The target is a bacterial cupin type-2 domain-containing protein.

Target sequence: MTSPTLESFTAQSLDEGFDEIIVREWTADLKLDTHTHPFDVSAYVARGEYWLTLGEEVKHLQAGDFFRLARDVPHAELYGSEGATVWVARAN

Starting nanobody, numbered sequentially along the chain: QVQLVESGGGLVQAGDSLTLSCAASGRTDSLLQTGWFRQHPGKEREFVASIIWLIGRTYYADSVKGRFTISRDDVKNMVYLQMNSLKPEDTAVYYCAAALTIRTNLGPDNADYWGQGTQVTVSS

Backbone model:
Amino acid sequence: MTSPTLESFTAQSLDEGFDEIIVREWTADLKLDTHTHPFDVSAYVARGEYWLTLGEEVKHLQAGDFFRLARDVPHAELYGSEGATVWVARAN
Amino acid sequence: QVQLVESGGGLVQAGDSLTLSCAASGRTDSLLQTGWFRQHPGKEREFVASIIWLIGRTYYADSVKGRFTISRDDVKNMVYLQMNSLKPEDTAVYYCAAALTIRTNLGPDNADYWGQGTQVTVSS
């Protein structure tokens, strides 16, 4: 299994029908309280780590991890002590 | 900061060709998409063409498809707009734009950096 590059992530996400690509640089120890967004997300953690809370479940996401989140799903986030770089594809 | 400088504008006759250039400088490694917009007198800026920097995928407004070609030079950090079969309705100020995000439907509100513009005038 080969780690993606930003190049391959971008091409694959656009081919899959995502219409927006963003590189997010999240600051250390950032806490985002429960929120939603009106778009689907497909993401890859390129650096760092964070904890994604989905109701009662907490997922630990770190460099090398992928995740997907459907629109309007409530979630909260806590970023690690070195922040994180996350490649994000959105379907608006 | 990123700086964008357009060049290549001018006065031409209908049917002529013209190449616009955009030189990017500064912190260009964070740019994901570049493109061209144009502004007709008294109108809002409108999308012309864009290119996704990393993969070379291009998008065009319907009004210019088949006539205009966007390209890039990664080594020189240049973006070009080749304009063929120019029409009087192509008369506008052309702006180079760059974005820190990629959008398949890039709009003027999505661009993070703009050049100062270069005038293209096509006489009948």

All structures and binding outcomes here come from computational predictions, and none was measured in the lab.

## Mutant 1: I102K

I102K, in the nanobody's CDR3, made predicted binding much weaker than in the starting design. I102 had packed against the target's I21 and formed a backbone-to-backbone hydrogen bond with it, as neighboring strands do. With lysine, the model could not place the nanobody reliably. A flexible, charged side chain was probably a poor partner for that hydrophobic strand residue.

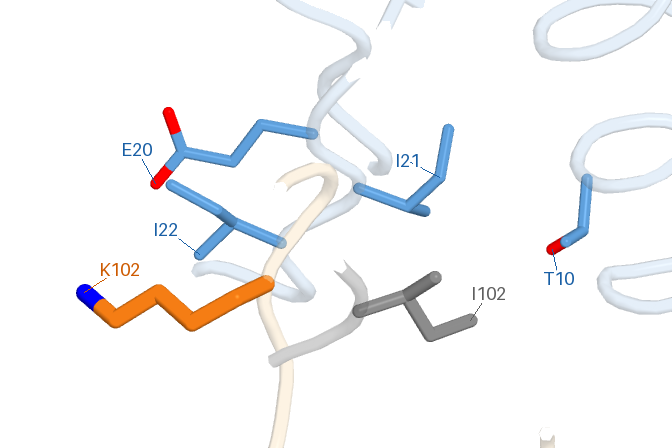
I102K laid onto the earlier design's pose, with the old side chain in gray, the new one in orange and target residues T10, E20, I21 and I22 in blue. Dashes in these pictures mark polar contacts in a single prediction; the discussion ignores those that don't recur across predictions.

## Mutant 2: I55F

With I55F in CDR2, predicted binding fell sharply. I55 had rested against E7 and A11 on the target's helix, and the mutant had no dependable binding pose. Phenylalanine is also hydrophobic, so the likely trouble was fitting its larger ring against the helix.

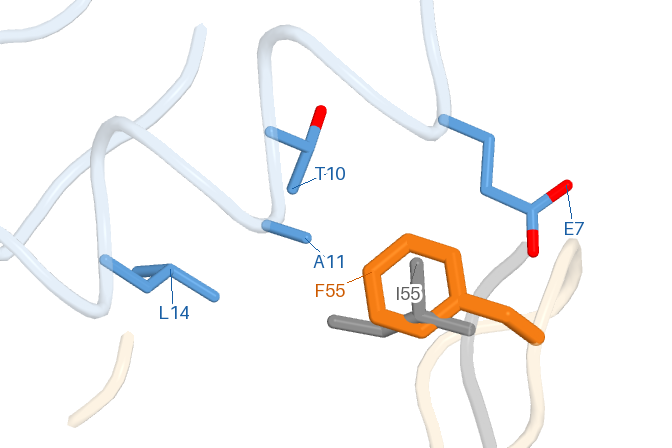
I55F beside target residues E7, T10, A11 and L14.

## Mutant 3: I102M

I102M also gave far weaker predicted binding. Methionine kept the position nonpolar, yet no trustworthy complex emerged to preserve the packing and hydrogen bond with the target's I21. Avoiding a charge was not enough, which suggests that isoleucine's compact, branched shape mattered.

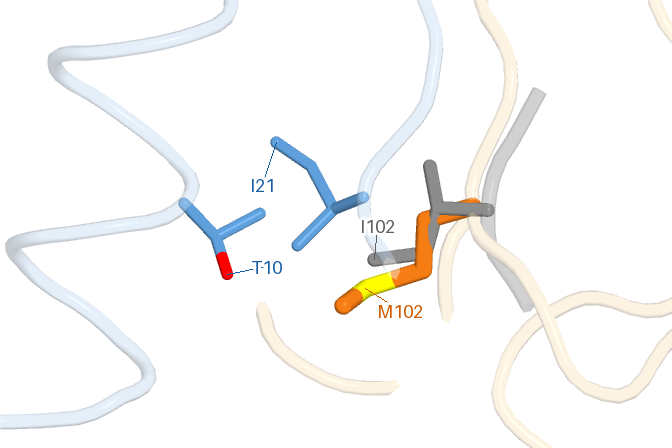
I102M near target residues T10 and I21.

## Mutant 4: L54I

L54I in CDR2 strengthened predicted binding and was carried forward in the best design so far. Leucine had packed against the target's L6, while isoleucine kept that contact and added E7 and T10. The two side chains have the same atoms but branch at different points, and branching nearer the backbone apparently fitted more of the helix surface.

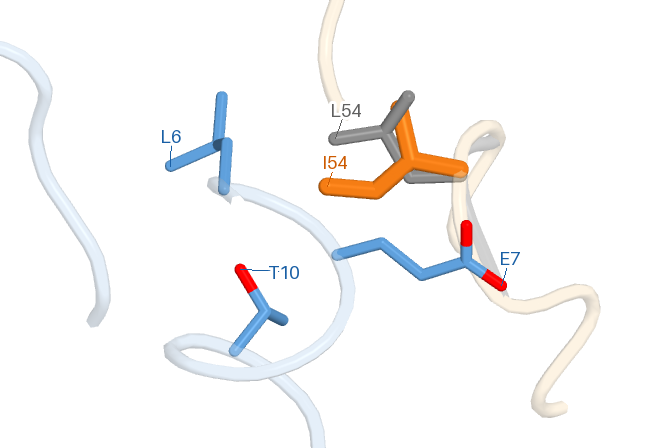
L54I against target residues L6, E7 and T10.

## Mutant 5: R57S

R57S, also in CDR2, was predicted to bind much more weakly than the best design so far. R57 had formed a salt bridge with the target's D15, whereas the short, neutral serine made no lasting contact. The nanobody's T104 also stopped packing against target D19, so losing the charge pair may have loosened the interface more widely.

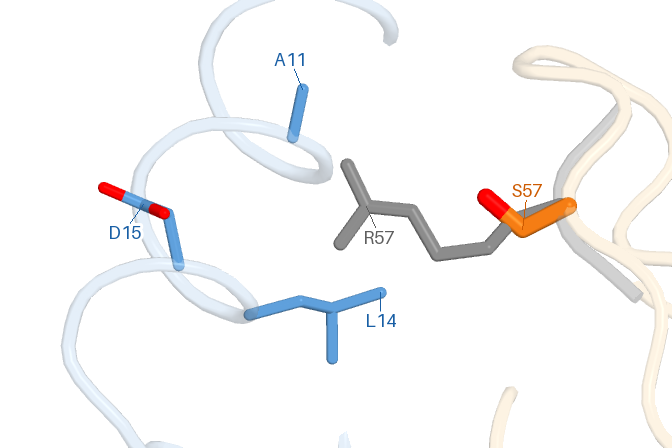
R57S near target residues A11, L14 and D15.

## Mutant 6: I55R

Predicted binding dropped steeply with I55R. In the best design so far, I55 lay against the target's E7, T10 and A11, but arginine left the complex poorly defined. A positive charge near E7 might look attractive, yet arginine, like phenylalanine, was probably too large for this spot.

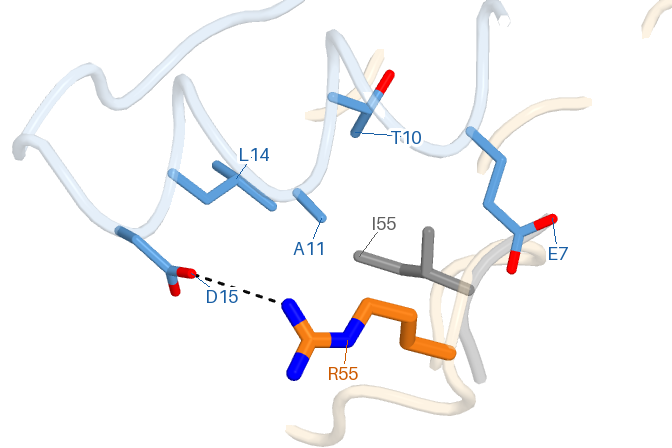
I55R with target residues E7, T10, A11, L14 and D15.

## Mutant 7: Y59D

Y59D in CDR2 weakened predicted binding. Tyrosine had only grazed the target's L14, but aspartate lost even that, and the nanobody's I54 no longer packed against target E7. The ring may have helped seat the loop, and a negative charge is an unpromising addition near an acidic helix.

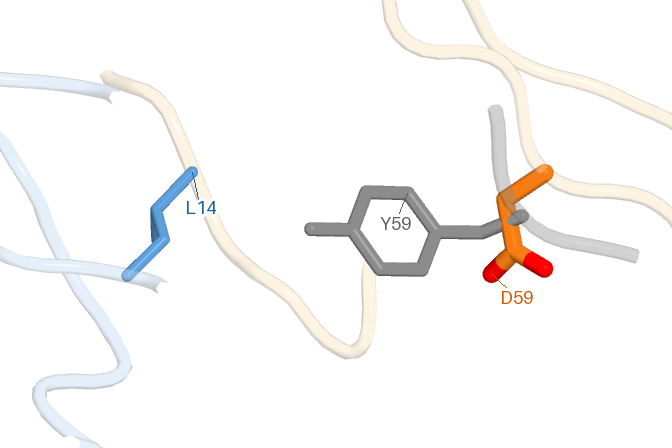
Y59D near target residue L14.

## Mutant 8: I54Y

For I54Y, predicted binding was weaker. Tyrosine kept isoleucine's packing against the target's L6, E7 and T10, and even added a hydrogen bond to T10. The contacts alone do not explain the decline, though the bulky ring may have fitted less comfortably.

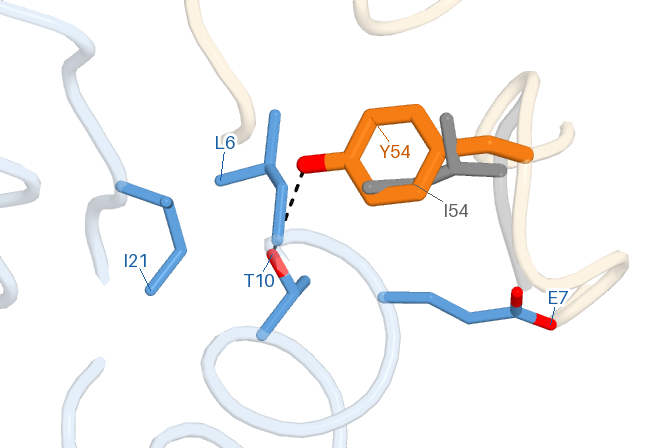
I54Y beside target residues L6, E7, T10 and I21.

## Mutant 9: Y59P

Y59P left predicted binding far weaker. The tyrosine's light touch on target L14 gave way to an uncertain placement of the whole nanobody. Besides removing the ring, proline restricts the backbone and lacks an amide hydrogen, so it may have distorted this end of CDR2.

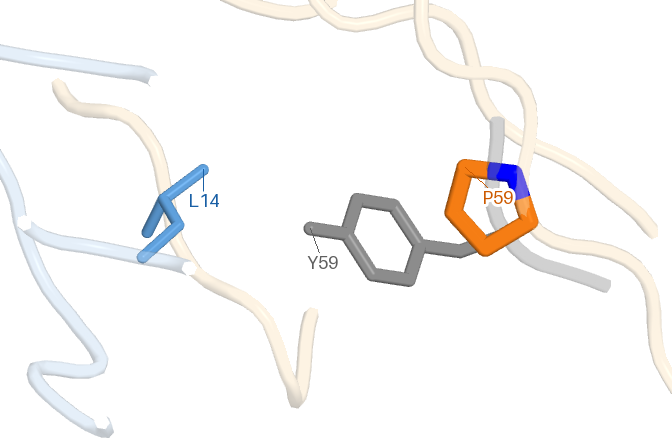
Y59P near target residue L14.

## Mutant 10: T104W

T104W in CDR3 caused a large fall in predicted binding. T104 had packed against the target's D19 and shared a backbone hydrogen bond with it. The model found no convincing arrangement with tryptophan, probably because such a large side chain could not fit where the two backbones meet.

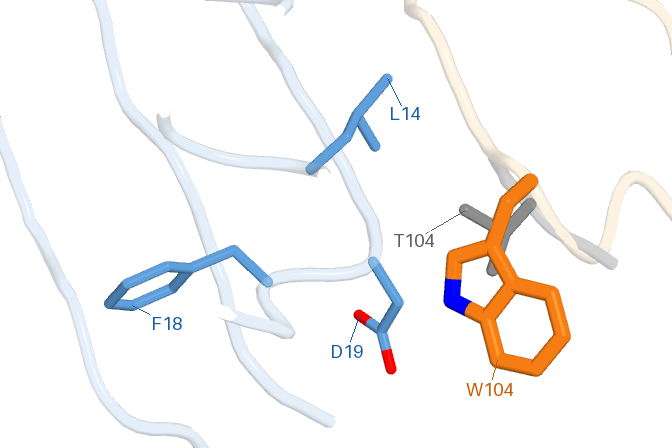
T104W beside target residues L14, F18 and D19.

## Mutant 11: I52H

The I52H mutant, changed in CDR2, had much weaker predicted binding. I52 had only brushed the target's T10 and L14, yet with histidine the complex could not be modelled with any certainty. A polar ring may have disturbed the hydrophobic surroundings of L14 or the shape of the loop itself.

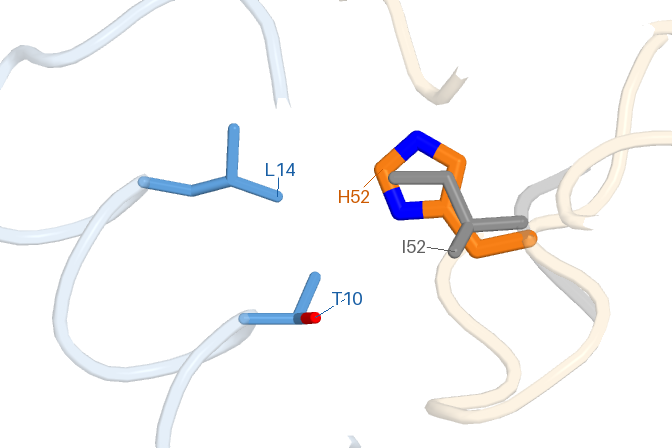
I52H near target residues T10 and L14.

## Mutant 12: L32A

L32A in CDR1 made predicted binding weaker. Leucine had just reached I21 and V23 on the target's strand, and alanine made no consistent contact. Even that marginal cover over hydrophobic residues seems to have been useful.

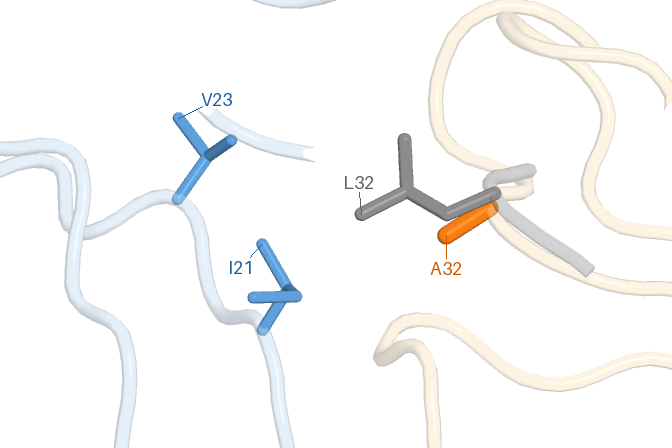
L32A near target residues I21 and V23.

## Mutant 13: T104R

With T104R, predicted binding was much weaker. Arginine kept the backbone hydrogen bond to the target's D19 and added hydrogen bonds to the backbone of L14 and F18. However, packing against D19 disappeared, as did that of the nanobody's T101 against target I22. As with tryptophan, a large side chain seems to have upset the close fit of CDR3.

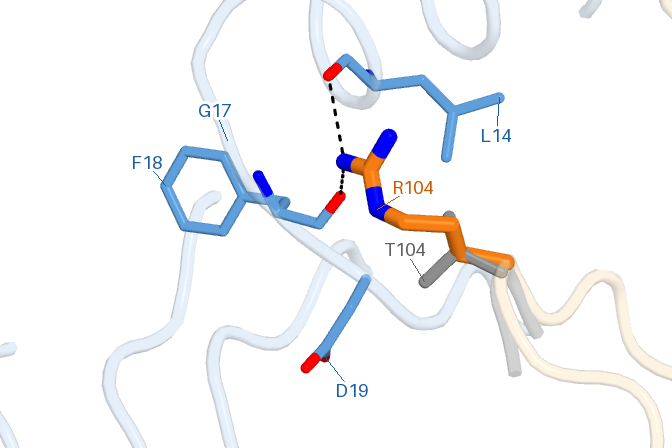
T104R with target residues L14, G17, F18 and D19.

## Mutant 14: R57D

R57D greatly weakened predicted binding. The mutation replaced the positive partner of the target's D15 with a negative charge, and no reliable pose remained. Together with the serine result, this points to the salt bridge as an important anchor, with aspartate probably adding repulsion.

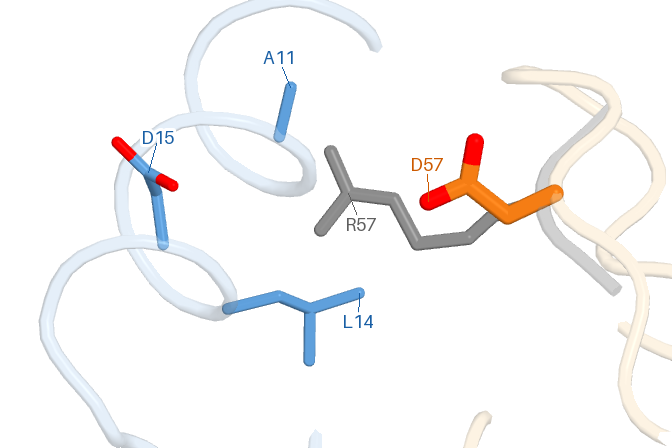
R57D near target residues A11, L14 and D15.

## Mutant 15: T101L

T101L in CDR3 left predicted binding about the same and was not kept. Threonine had packed against the target's I22, while leucine made only glancing contact with E20, I21 and I22. The more hydrophobic side chain apparently found no snugger fit.

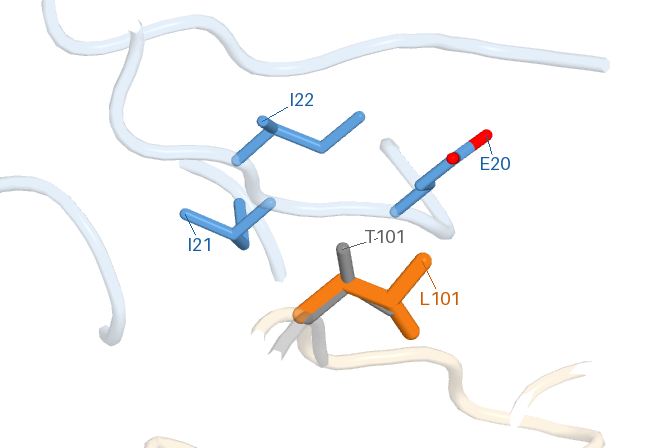
T101L beside target residues E20, I21 and I22.

## Mutant 16: W53L

W53L in CDR2 gave stronger predicted binding and joined L54I in the best design so far. Neither tryptophan nor leucine made sustained contact with the target, so the contacts do not explain the gain. The smaller residue may have helped the loop present its neighbors I54 and I55.

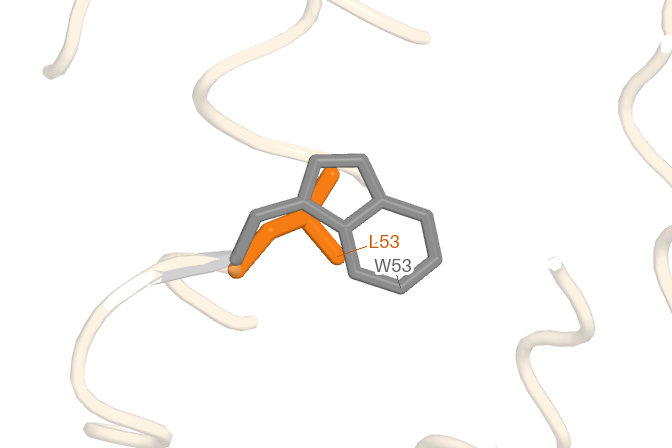
W53L, with no target residue close enough to be drawn.

## Mutant 17: I102L

Predicted binding was far weaker with I102L. Like isoleucine, leucine packed against the target's I21 and made the backbone hydrogen bond, so no lost contact accounts for the drop. Lysine, methionine and leucine all lack isoleucine's branch next to the backbone, which favors a strand conformation and may be what this position needed.

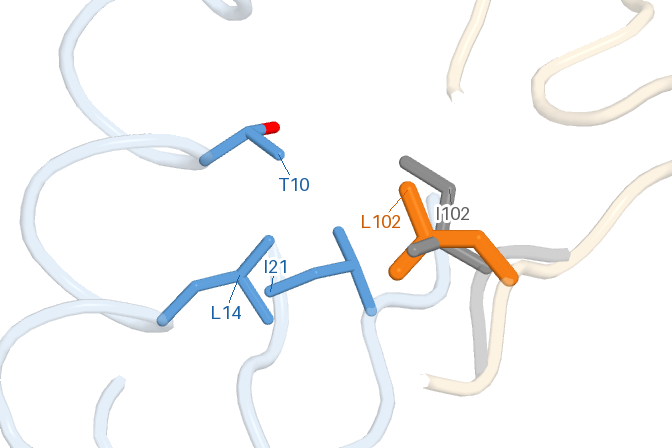
I102L with target residues T10, L14 and I21.

## Mutant 18: S30D

S30D in CDR1 made predicted binding stronger, and it was added to the best design so far. Neither serine nor aspartate was in regular contact with the target. An indirect effect on the loop's shape is possible, but the contacts offer no explanation.

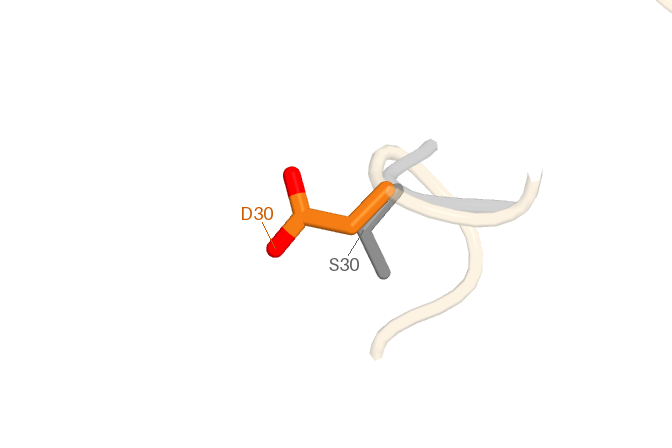
S30D, with no target residue near enough to be shown.

## Mutant 19: T104V

T104V weakened predicted binding. Valine kept the packing and backbone hydrogen bond with the target's D19, and the nanobody's I55 gained contact with target T10, so the contacts do not reveal the cause. Valine has nearly threonine's shape but lacks its hydroxyl, which hints that polarity mattered here as well as size.

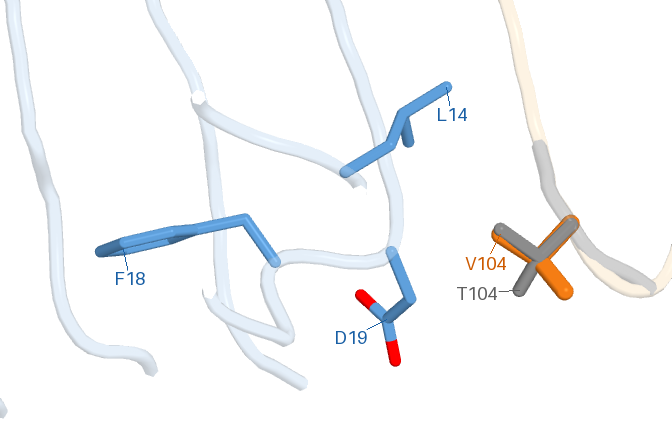
T104V beside target residues L14, F18 and D19.

## What the target wants from a binder

The best design overall carried S30D/W53L/L54I, with far stronger predicted binding than the starting nanobody and a confidently modelled interface.

Final sequence: QVQLVESGGGLVQAGDSLTLSCAASGRTDDLLQTGWFRQHPGKEREFVASIILIIGRTYYADSVKGRFTISRDDVKNMVYLQMNSLKPEDTAVYYCAAALTIRTNLGPDNADYWGQGTQVTVSS

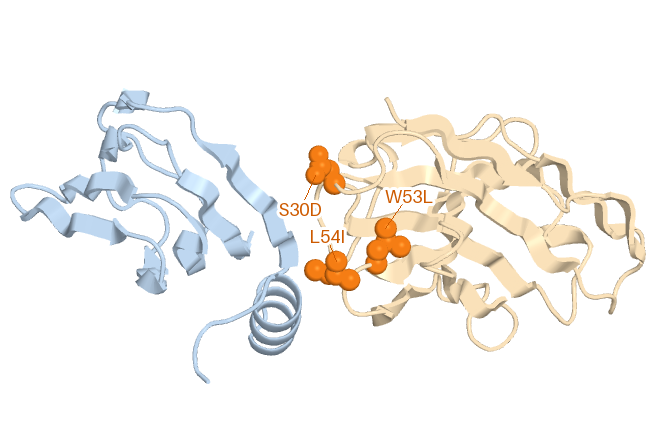
The final complex, with the target in pale blue, the nanobody in pale orange and the side chains that differ from the start as orange spheres.

The predictions favor a binder that grips the target's helix with CDR2 and pairs with its strand through CDR3. On the helix, they favor compact, branched hydrophobic side chains: I54 against the target's L6, E7 and T10, and I55 against its E7 and A11. They also favor a long, positive side chain, R57, opposite target D15.

Along the strand, the nanobody's I102 and T104 make backbone hydrogen bonds with the target's I21 and D19. Isoleucine was preferred at 102 even over leucine, and small, polar threonine beat every replacement tried at 104. The nanobody's R103 forms a salt bridge with target E20, though no mutant tested its importance. Position 101, against target I22, accepted threonine or leucine.

Around this core, the predictions favor keeping the nanobody's lightly touching L32, I52 and Y59, and using D30 and L53 despite their lack of direct contact. They argue against bulky side chains at 54, 55 and 104, removing the positive charge at 57, and putting aspartate or proline at 59. Extra hydrogen bonds to the target did not make up for what appeared to be a poorer fit.